# Fitting a nanobody to an Alba-like protein

The target is a DNA/RNA-binding Alba-like domain-containing protein from Methanobacterium: MIVKIGTKKAGSYIDFIKHNPCEILEILSKGFNNSKAVYVAAVMGEQGYNITDFNICTENIGKREPLAVLKIEMRANNGSKVKFG

The starting binder is a 123-residue nanobody: QVKLEESGGGSVQAGGSLRLSCAASGHTFSDGVMGWFRQVPGKEREGVARILLGDGEAWYADSVRDRFTISQDNAKNTVYLQMNSLKLEDTAIYYCTLLYLSVSGSPRLEPVWGQGTQVTVSS

In silico complex, binder last:
């Protein structure tokens, strides 16, 4: 399943993933949304997903500042616990 | 090697204010998560507040909502916890935390903890 992180609160993405469990989870984000993707991945780690890979690259949009693009791949399994909030 | 340096703890009378600071060094993690936990000796650590470094989305524990404010200064890689209307129950060791994606070794979320700073609220 692919989840693109946008402007919604982090909890909205977390609730969506919890209601649509999958074996392979891909979390995609850009720029300001990348920290939200990291947080969503941390919460899903408490829900039995493990990070299996991630990639960060840059994307140029016209003449503007480069935009960091993040892809986090997770597999359903016992995960690490993260205790934020 | 990422390190966190906490400051701003101390003693204050109930109803007073304190401002905690946490500076991250070693690498800038604009895509990371920073926050504060607190621990009363003999009890489990509890989450107080966290901020998403990218978009600034904040979260607060119910016990501190409307009294505490988390904020960031991106130019200094620093987060702040403004603590107003302090209560006796806020007495604890406050730990700054950073969570980021580690590029060394296996892909993982890497937690970093500060040394802790004591906050003491007296009547």
């Amino acid at each position: 399943m692919i989840v693109k992180i946008g402007t919604k609160k982090a909890g909205s993405y977390i609730d969506f993933i919890k209601h649509n469990p999958c074996e392979i989870l891909e979390i995609l984000s850009k720029g300001f949304n990348n920290s939200k993707a990291v947080y969503v991945a941390a919460v899903m780690g408490e829900q039995g997903y493990n990070i299996t890979d991630f990639n960060i690259c840059t994307e140029n949009i016209g003449k503007r500042e480069p935009l960091a693009v993040l892809k986090i791949e997770m597999r359903a399994n016992n995960g690490s616990k993260v205790k934020f909030g | 090697q990422v390190k966190l340096e906490e400051s701003g703890g101390g003693s204050v009378q109930a109803g007073g204010s304190l401002r905690l600071s946490c500076a991250a060094s070693g690498h800038t993690f604009s895509d990371g998560v920073m926050g504060w936990f607190r621990q009363v000796p003999g009890k489990e650590r509890e989450g107080v507040a966290r901020i998403l470094l990218g978009d600034g989305e904040a979260w607060y524990a119910d016990s501190v909502r409307d009294r505490f404010t988390i904020s960031q200064d991106n130019a200094k890689n620093t987060v702040y916890l403004q603590m107003n209307s302090l209560k006796l129950e806020d007495t604890a060791i406050y730990y700054c935390t950073l969570l980021y994606l580690s590029v060394s070794g296996s892909p993982r979320l890497e937690p970093v903890w500060g040394q802790g700073t004591q906050v003491t609220v007296s009547s």

The site centers on a target helix running from N34 to E46. Around it lie the target's K9 to G11, strand residues including F54, I56 and L70, and the K83 to G85 tail. The nanobody's first two binding loops, CDR1 and CDR2, start near the beginning of that helix, while CDR3 covers a hydrophobic patch between helix and strands. Numbering is sequential along each chain, with no antibody scheme.

Every structure and outcome here is a computed prediction, not a laboratory measurement. Each round makes substitutions in the best binder so far, called the reference.

## CDR1 and CDR2 at the helix

Do D31N, L52I and D55K impair binding? Yes, predicted binding is severely impaired. In the reference, binder D31 rests against target N34, L52 against target K36 and Y39, and D55 forms a salt bridge with target K36. The variant cannot be placed reliably. Two facing lysines may repel, though the charge reversal is not tested alone.

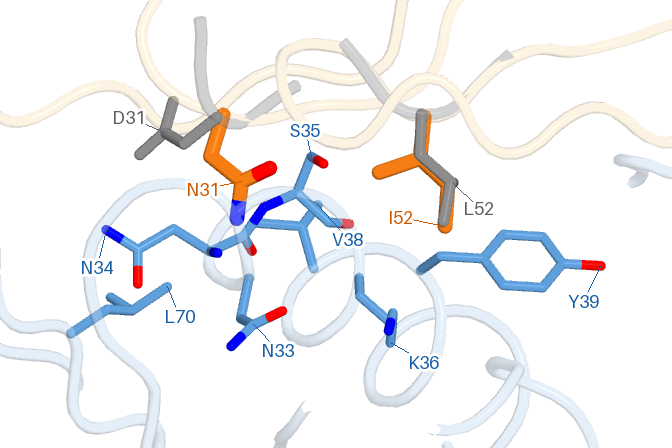
L52I and D31N, laid onto the reference pose near target N34, K36 and Y39, with old side chains gray, new ones orange and target residues blue. The close-ups each come from a single predicted structure, whose polar contacts are dashed; the text counts only contacts that most of the models share.

Is binding preserved, improved or reduced following L53H, G54V and E57Y? Greatly reduced, the model predicts. Binder L53 originally grazes target S35, the G54 backbone hydrogen-bonds to that serine, and E57 meets target K9 and the A10 backbone. No convincing pose remains, perhaps because tyrosine cannot reproduce glutamate's polar contacts.

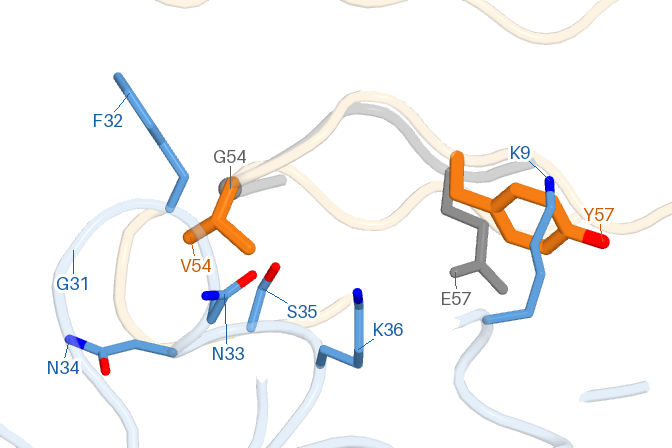
E57Y and G54V, laid onto the reference pose near target K9, S35 and K36.

Is the G32S, L52N and G54T variant a worse binder than the reference? Yes, it is predicted to be much worse. Both binder glycines sit by target S35 in the reference, but the variant's placement is uncertain. Polar asparagine may be a poor replacement for leucine against the ring of target Y39.

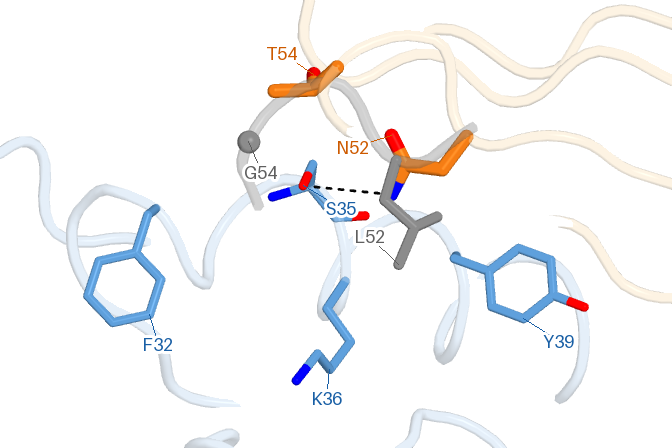
L52N and G54T beside target F32, S35, K36 and Y39.

## CDR3 and the strands

Do A58T, S102N and S106P impair binding? No, they improve predicted binding, and all three carry forward. Binder S102 only brushes target F54, and none of the new residues makes a steady contact. Nearby, binder L99 gains target V38, L101 loses target V38 and I72, and P107 loses target D53. Proline might stiffen CDR3 usefully, but the contacts do not explain the gain.

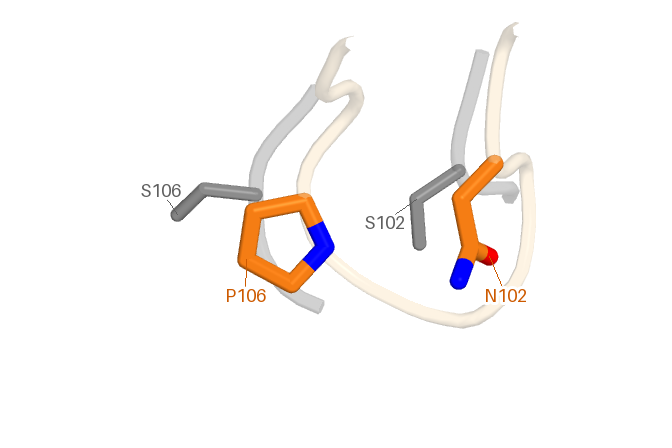
S102N and S106P, with no target residue close enough to draw.

What happens to binding following L101I? It improves in the model, giving a new reference. Leucine lies against target F54 and I56, whereas isoleucine reaches target V38, F54 and L70. Binder E57 also gains packing against target A10. Branching closer to the backbone plausibly helps an equally large side chain fit between helix and strands.

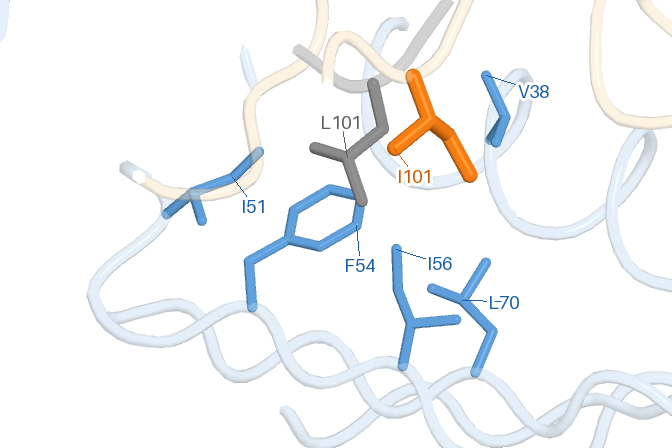
L101I among target V38, F54, I56 and L70.

## Around target N34 and S35

Is the D31E variant worse than the reference? Yes, its predicted binding is far worse. Glutamate keeps the packing against target N34 and adds a hydrogen bond to it, while the backbone of binder G32 gains one to target S35. These contacts do not account for the drop, a reminder that extra hydrogen bonds need not mean a better design.

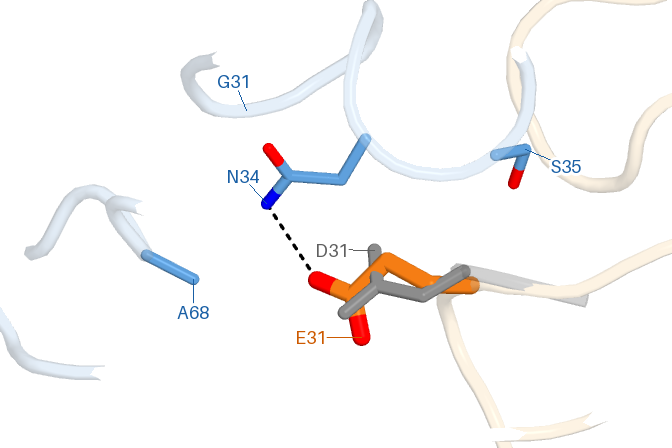
D31E beside target N34 and S35.

Do D31K, V33Y and P107Y weaken binding? Yes, the predicted loss is large. The original residues touch target N34, Y39 and F54 respectively, and the variant has no dependable pose. Reversing a charge while adding two bulky rings may disturb both the electrostatics and the fit.

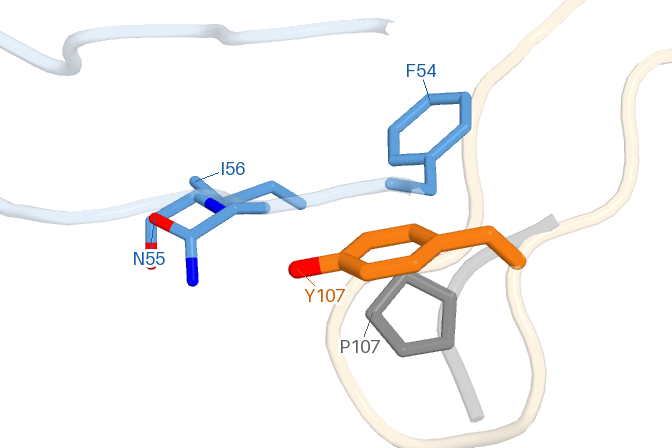
P107Y, laid onto the reference pose near target F54, N55 and I56.

Is binding preserved, improved or reduced following D31G? Sharply reduced, in the prediction. Glycine gives up the packing against target N34 and only skims S35. Binder G32 gains a backbone hydrogen bond to target S35, but binder G54 loses its own, and E57 loses a salt bridge to target K36. Since lengthening and removing the side chain both hurt, aspartate's particular size may matter.

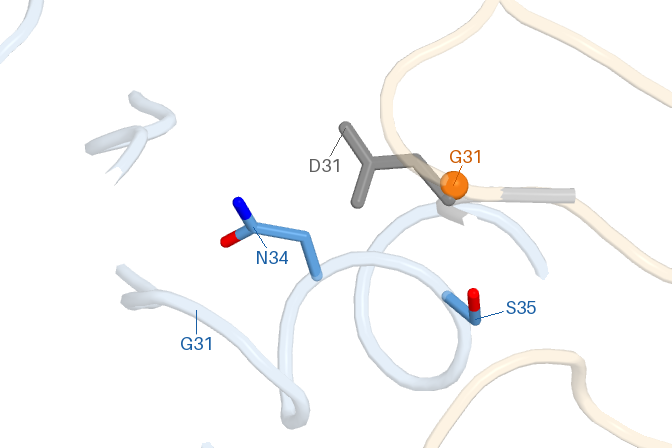
D31G beside target G31, N34 and S35.

Does the G32S, L52K and V103W variant bind less well than the reference? Yes, far less well by the model's estimate. In the reference, binder G32 and V103 lightly touch target S35 and I56 respectively, while L52 lies against target K36 and Y39. No reliable arrangement emerges. Lysine could repel target K36, and tryptophan could crowd the strand.

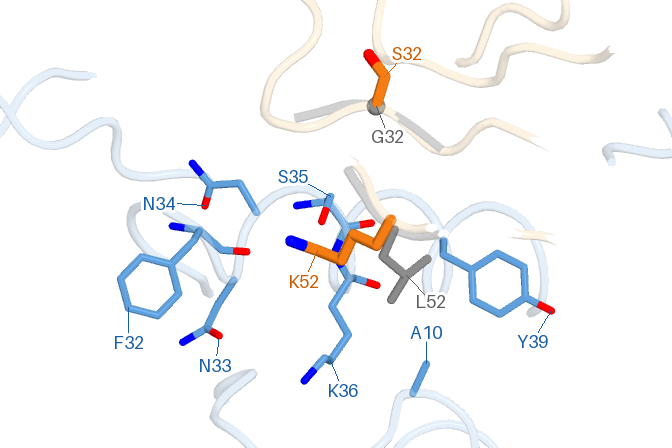
L52K and G32S, laid onto the reference pose near target S35, K36 and Y39.

## The hydrophobic face around target V38

Does L99V impair binding? Yes, predicted binding falls steeply. Valine keeps leucine's contact with target V38 and adds A42, while binder F37 and R50 pick up target E46. However, binder G54 loses its hydrogen bond to target S35, D55 its salt bridge to target K36, and E57 its packing against target A10. The shorter side chain may make the nanobody settle differently, at CDR2's expense.

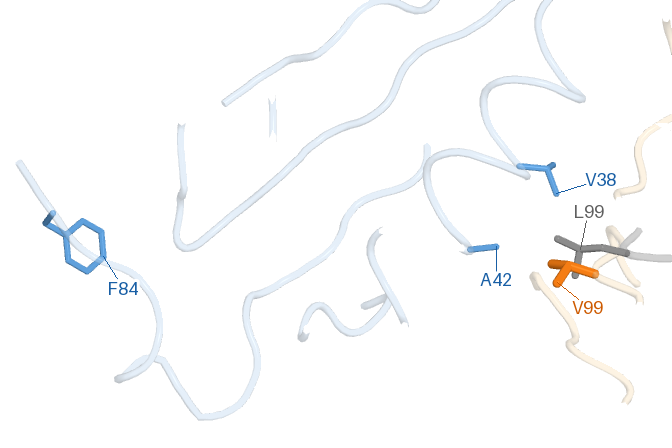
L99V among target V38, A42 and F84.

How does binding fare following S30Q, D31L and L109E? It is predicted to be much reduced. In the reference, binder S30 grazes target S35, D31 meets target N34, and L109 nestles among target V38, I51 and F54. The variant's position is unresolved. Burying a charge in that greasy patch is probably costly, though replacing binder D31 could also be responsible.

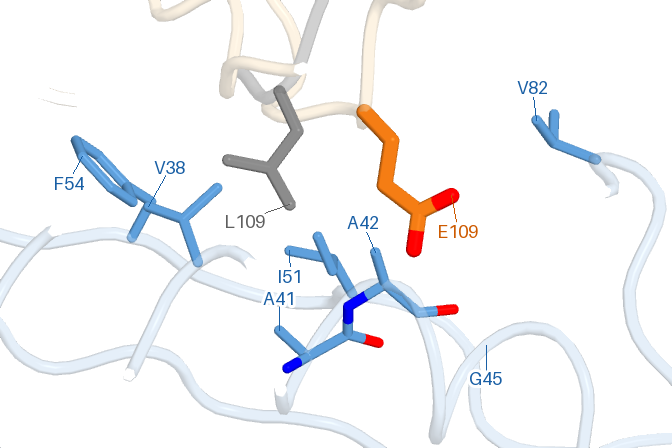
L109E near target V38, A42, I51 and F54.

## The loops across helix and strands

Is the L53I, G54N and T97I variant worse at binding? Yes, it is modelled as worse, though less drastically. The backbone hydrogen bond to target S35 passes from binder position 54 to 53, and binder G32 gains another. Position 97 makes no steady contact before or after. Binder E57 loses its salt bridge to target K36, which may contribute.

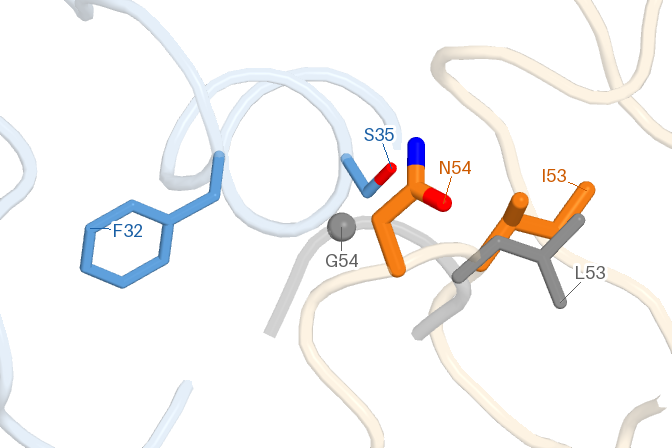
G54N and L53I beside target F32 and S35.

Do R50L, L53F and I101L impair binding? Yes, heavily, according to the prediction. The pose shifts: binder position 50 still meets target Y39, but position 53 leaves target S35, and 101 lets go of target V38, F54 and L70. Binder D31, G54 and D55 lose their helix contacts too. Undoing the favorable isoleucine probably explains part of this.

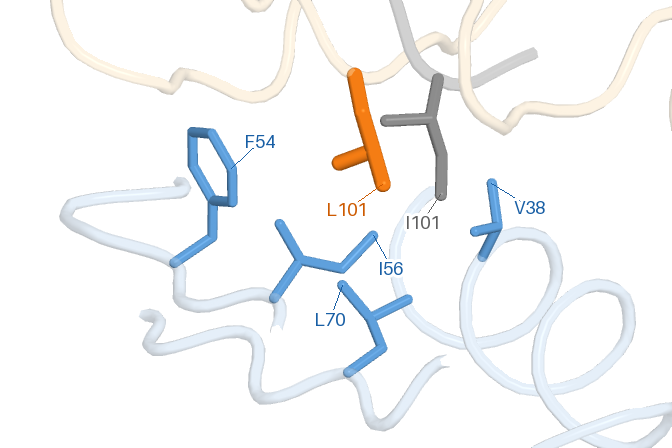
I101L near target V38, F54, I56 and L70.

Is binding preserved, improved or reduced following D31G, G32F and L99N? Strongly reduced, the model suggests. With no trustworthy pose, the old contacts at target N34, S35 and V38 cannot be followed. D31G is already unfavorable alone, and asparagine seems a poor partner for the target's hydrophobic V38.

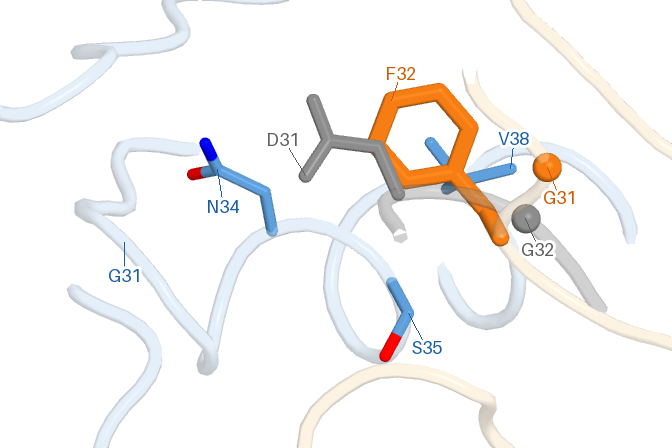
D31G and G32F, laid onto the reference pose near target N34, S35 and V38.

Is the D31G, I101L and V103I variant a weaker binder than the reference? Yes, it is expected to be far weaker. Its placement is uncertain, and it replaces both the aspartate against target N34 and the isoleucine against target V38, F54 and L70. Single substitutions favor both of those residues, so little can be learned about V103I, at the fringe near target I56.

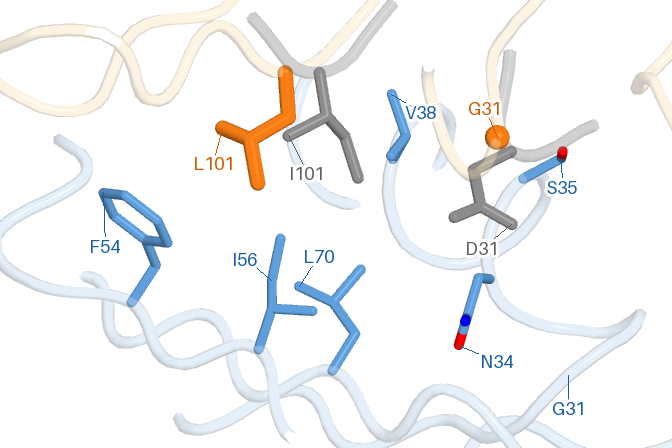
I101L and D31G, laid onto the reference pose near target N34, V38, F54 and L70.

Do L53V, G54T and L109F impair binding? No, they improve predicted binding, and the variant becomes the reference. Phenylalanine keeps target V38 and F54 and trades target I51 for F84, while binder V53 and T54 make no steady contact. The pose shifts: binder D31 moves from target N34 to a hydrogen bond with S35, V33 gains target V38, R50 moves from target Y39 to A42, and D55 loses its salt bridge to target K36. Aromatic packing is an appealing explanation, but no variant isolates it.

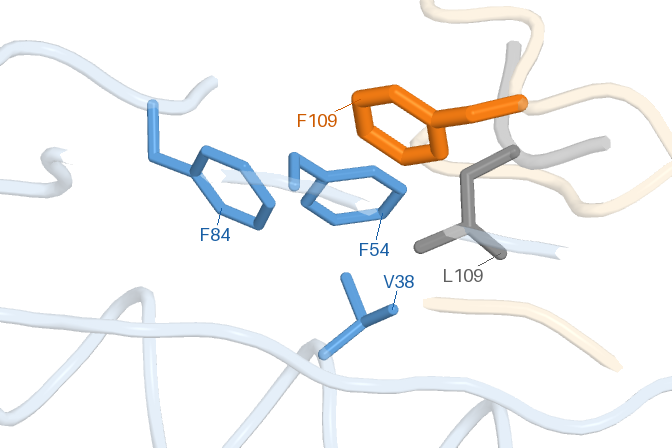
L109F among target V38, F54 and F84, with the old binder laid onto the new pose.

## The whole interface

The best design carries L53V, G54T, A58T, L101I, S102N, S106P and L109F, and is predicted to bind far better than the start: QVKLEESGGGSVQAGGSLRLSCAASGHTFSDGVMGWFRQVPGKEREGVARILVTDGETWYADSVRDRFTISQDNAKNTVYLQMNSLKLEDTAIYYCTLLYINVSGPPRFEPVWGQGTQVTVSS

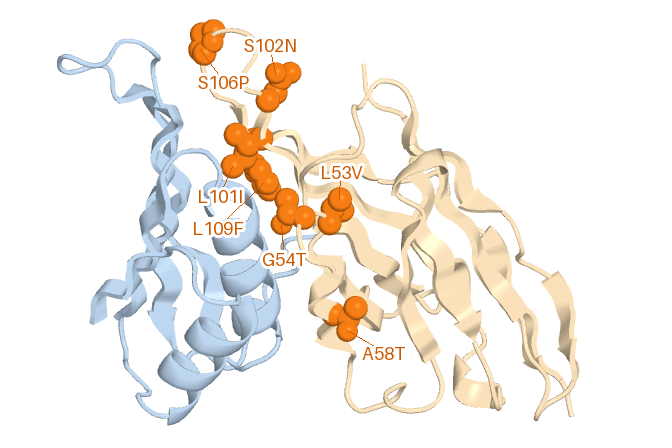
The final complex, with the target pale blue, the binder pale orange and side chains that differ from the start as orange spheres.

The predictions favor a hydrophobic CDR3 spanning the target's helix, strands and tail. Binder L99 and F109 share target V38 and F84, with F109 also on target F54, while I101 and P107 now meet target I56. Shape matters as well as greasiness: leucine beats valine at 99, and isoleucine beats leucine at 101.

Along the helix, they favor a short acidic side chain at binder 31, bonding to target S35, and aliphatic residues at 33 and 52 against target Y39. Binder E57 bonds to the backbone of target A10 and G11, R50 pairs with target E46, and W59 covers target V43 and E46. The binder's framework residues F37 and R45 hold the target's tail.

They argue most directly against swapping binder D31 for glutamate or glycine, or shortening L99. Polar or charged residues at 52, 99 and 109 also look unfavorable, though they appear only alongside other substitutions. That caveat matters: G54T occurs both in a much poorer variant and in the best design.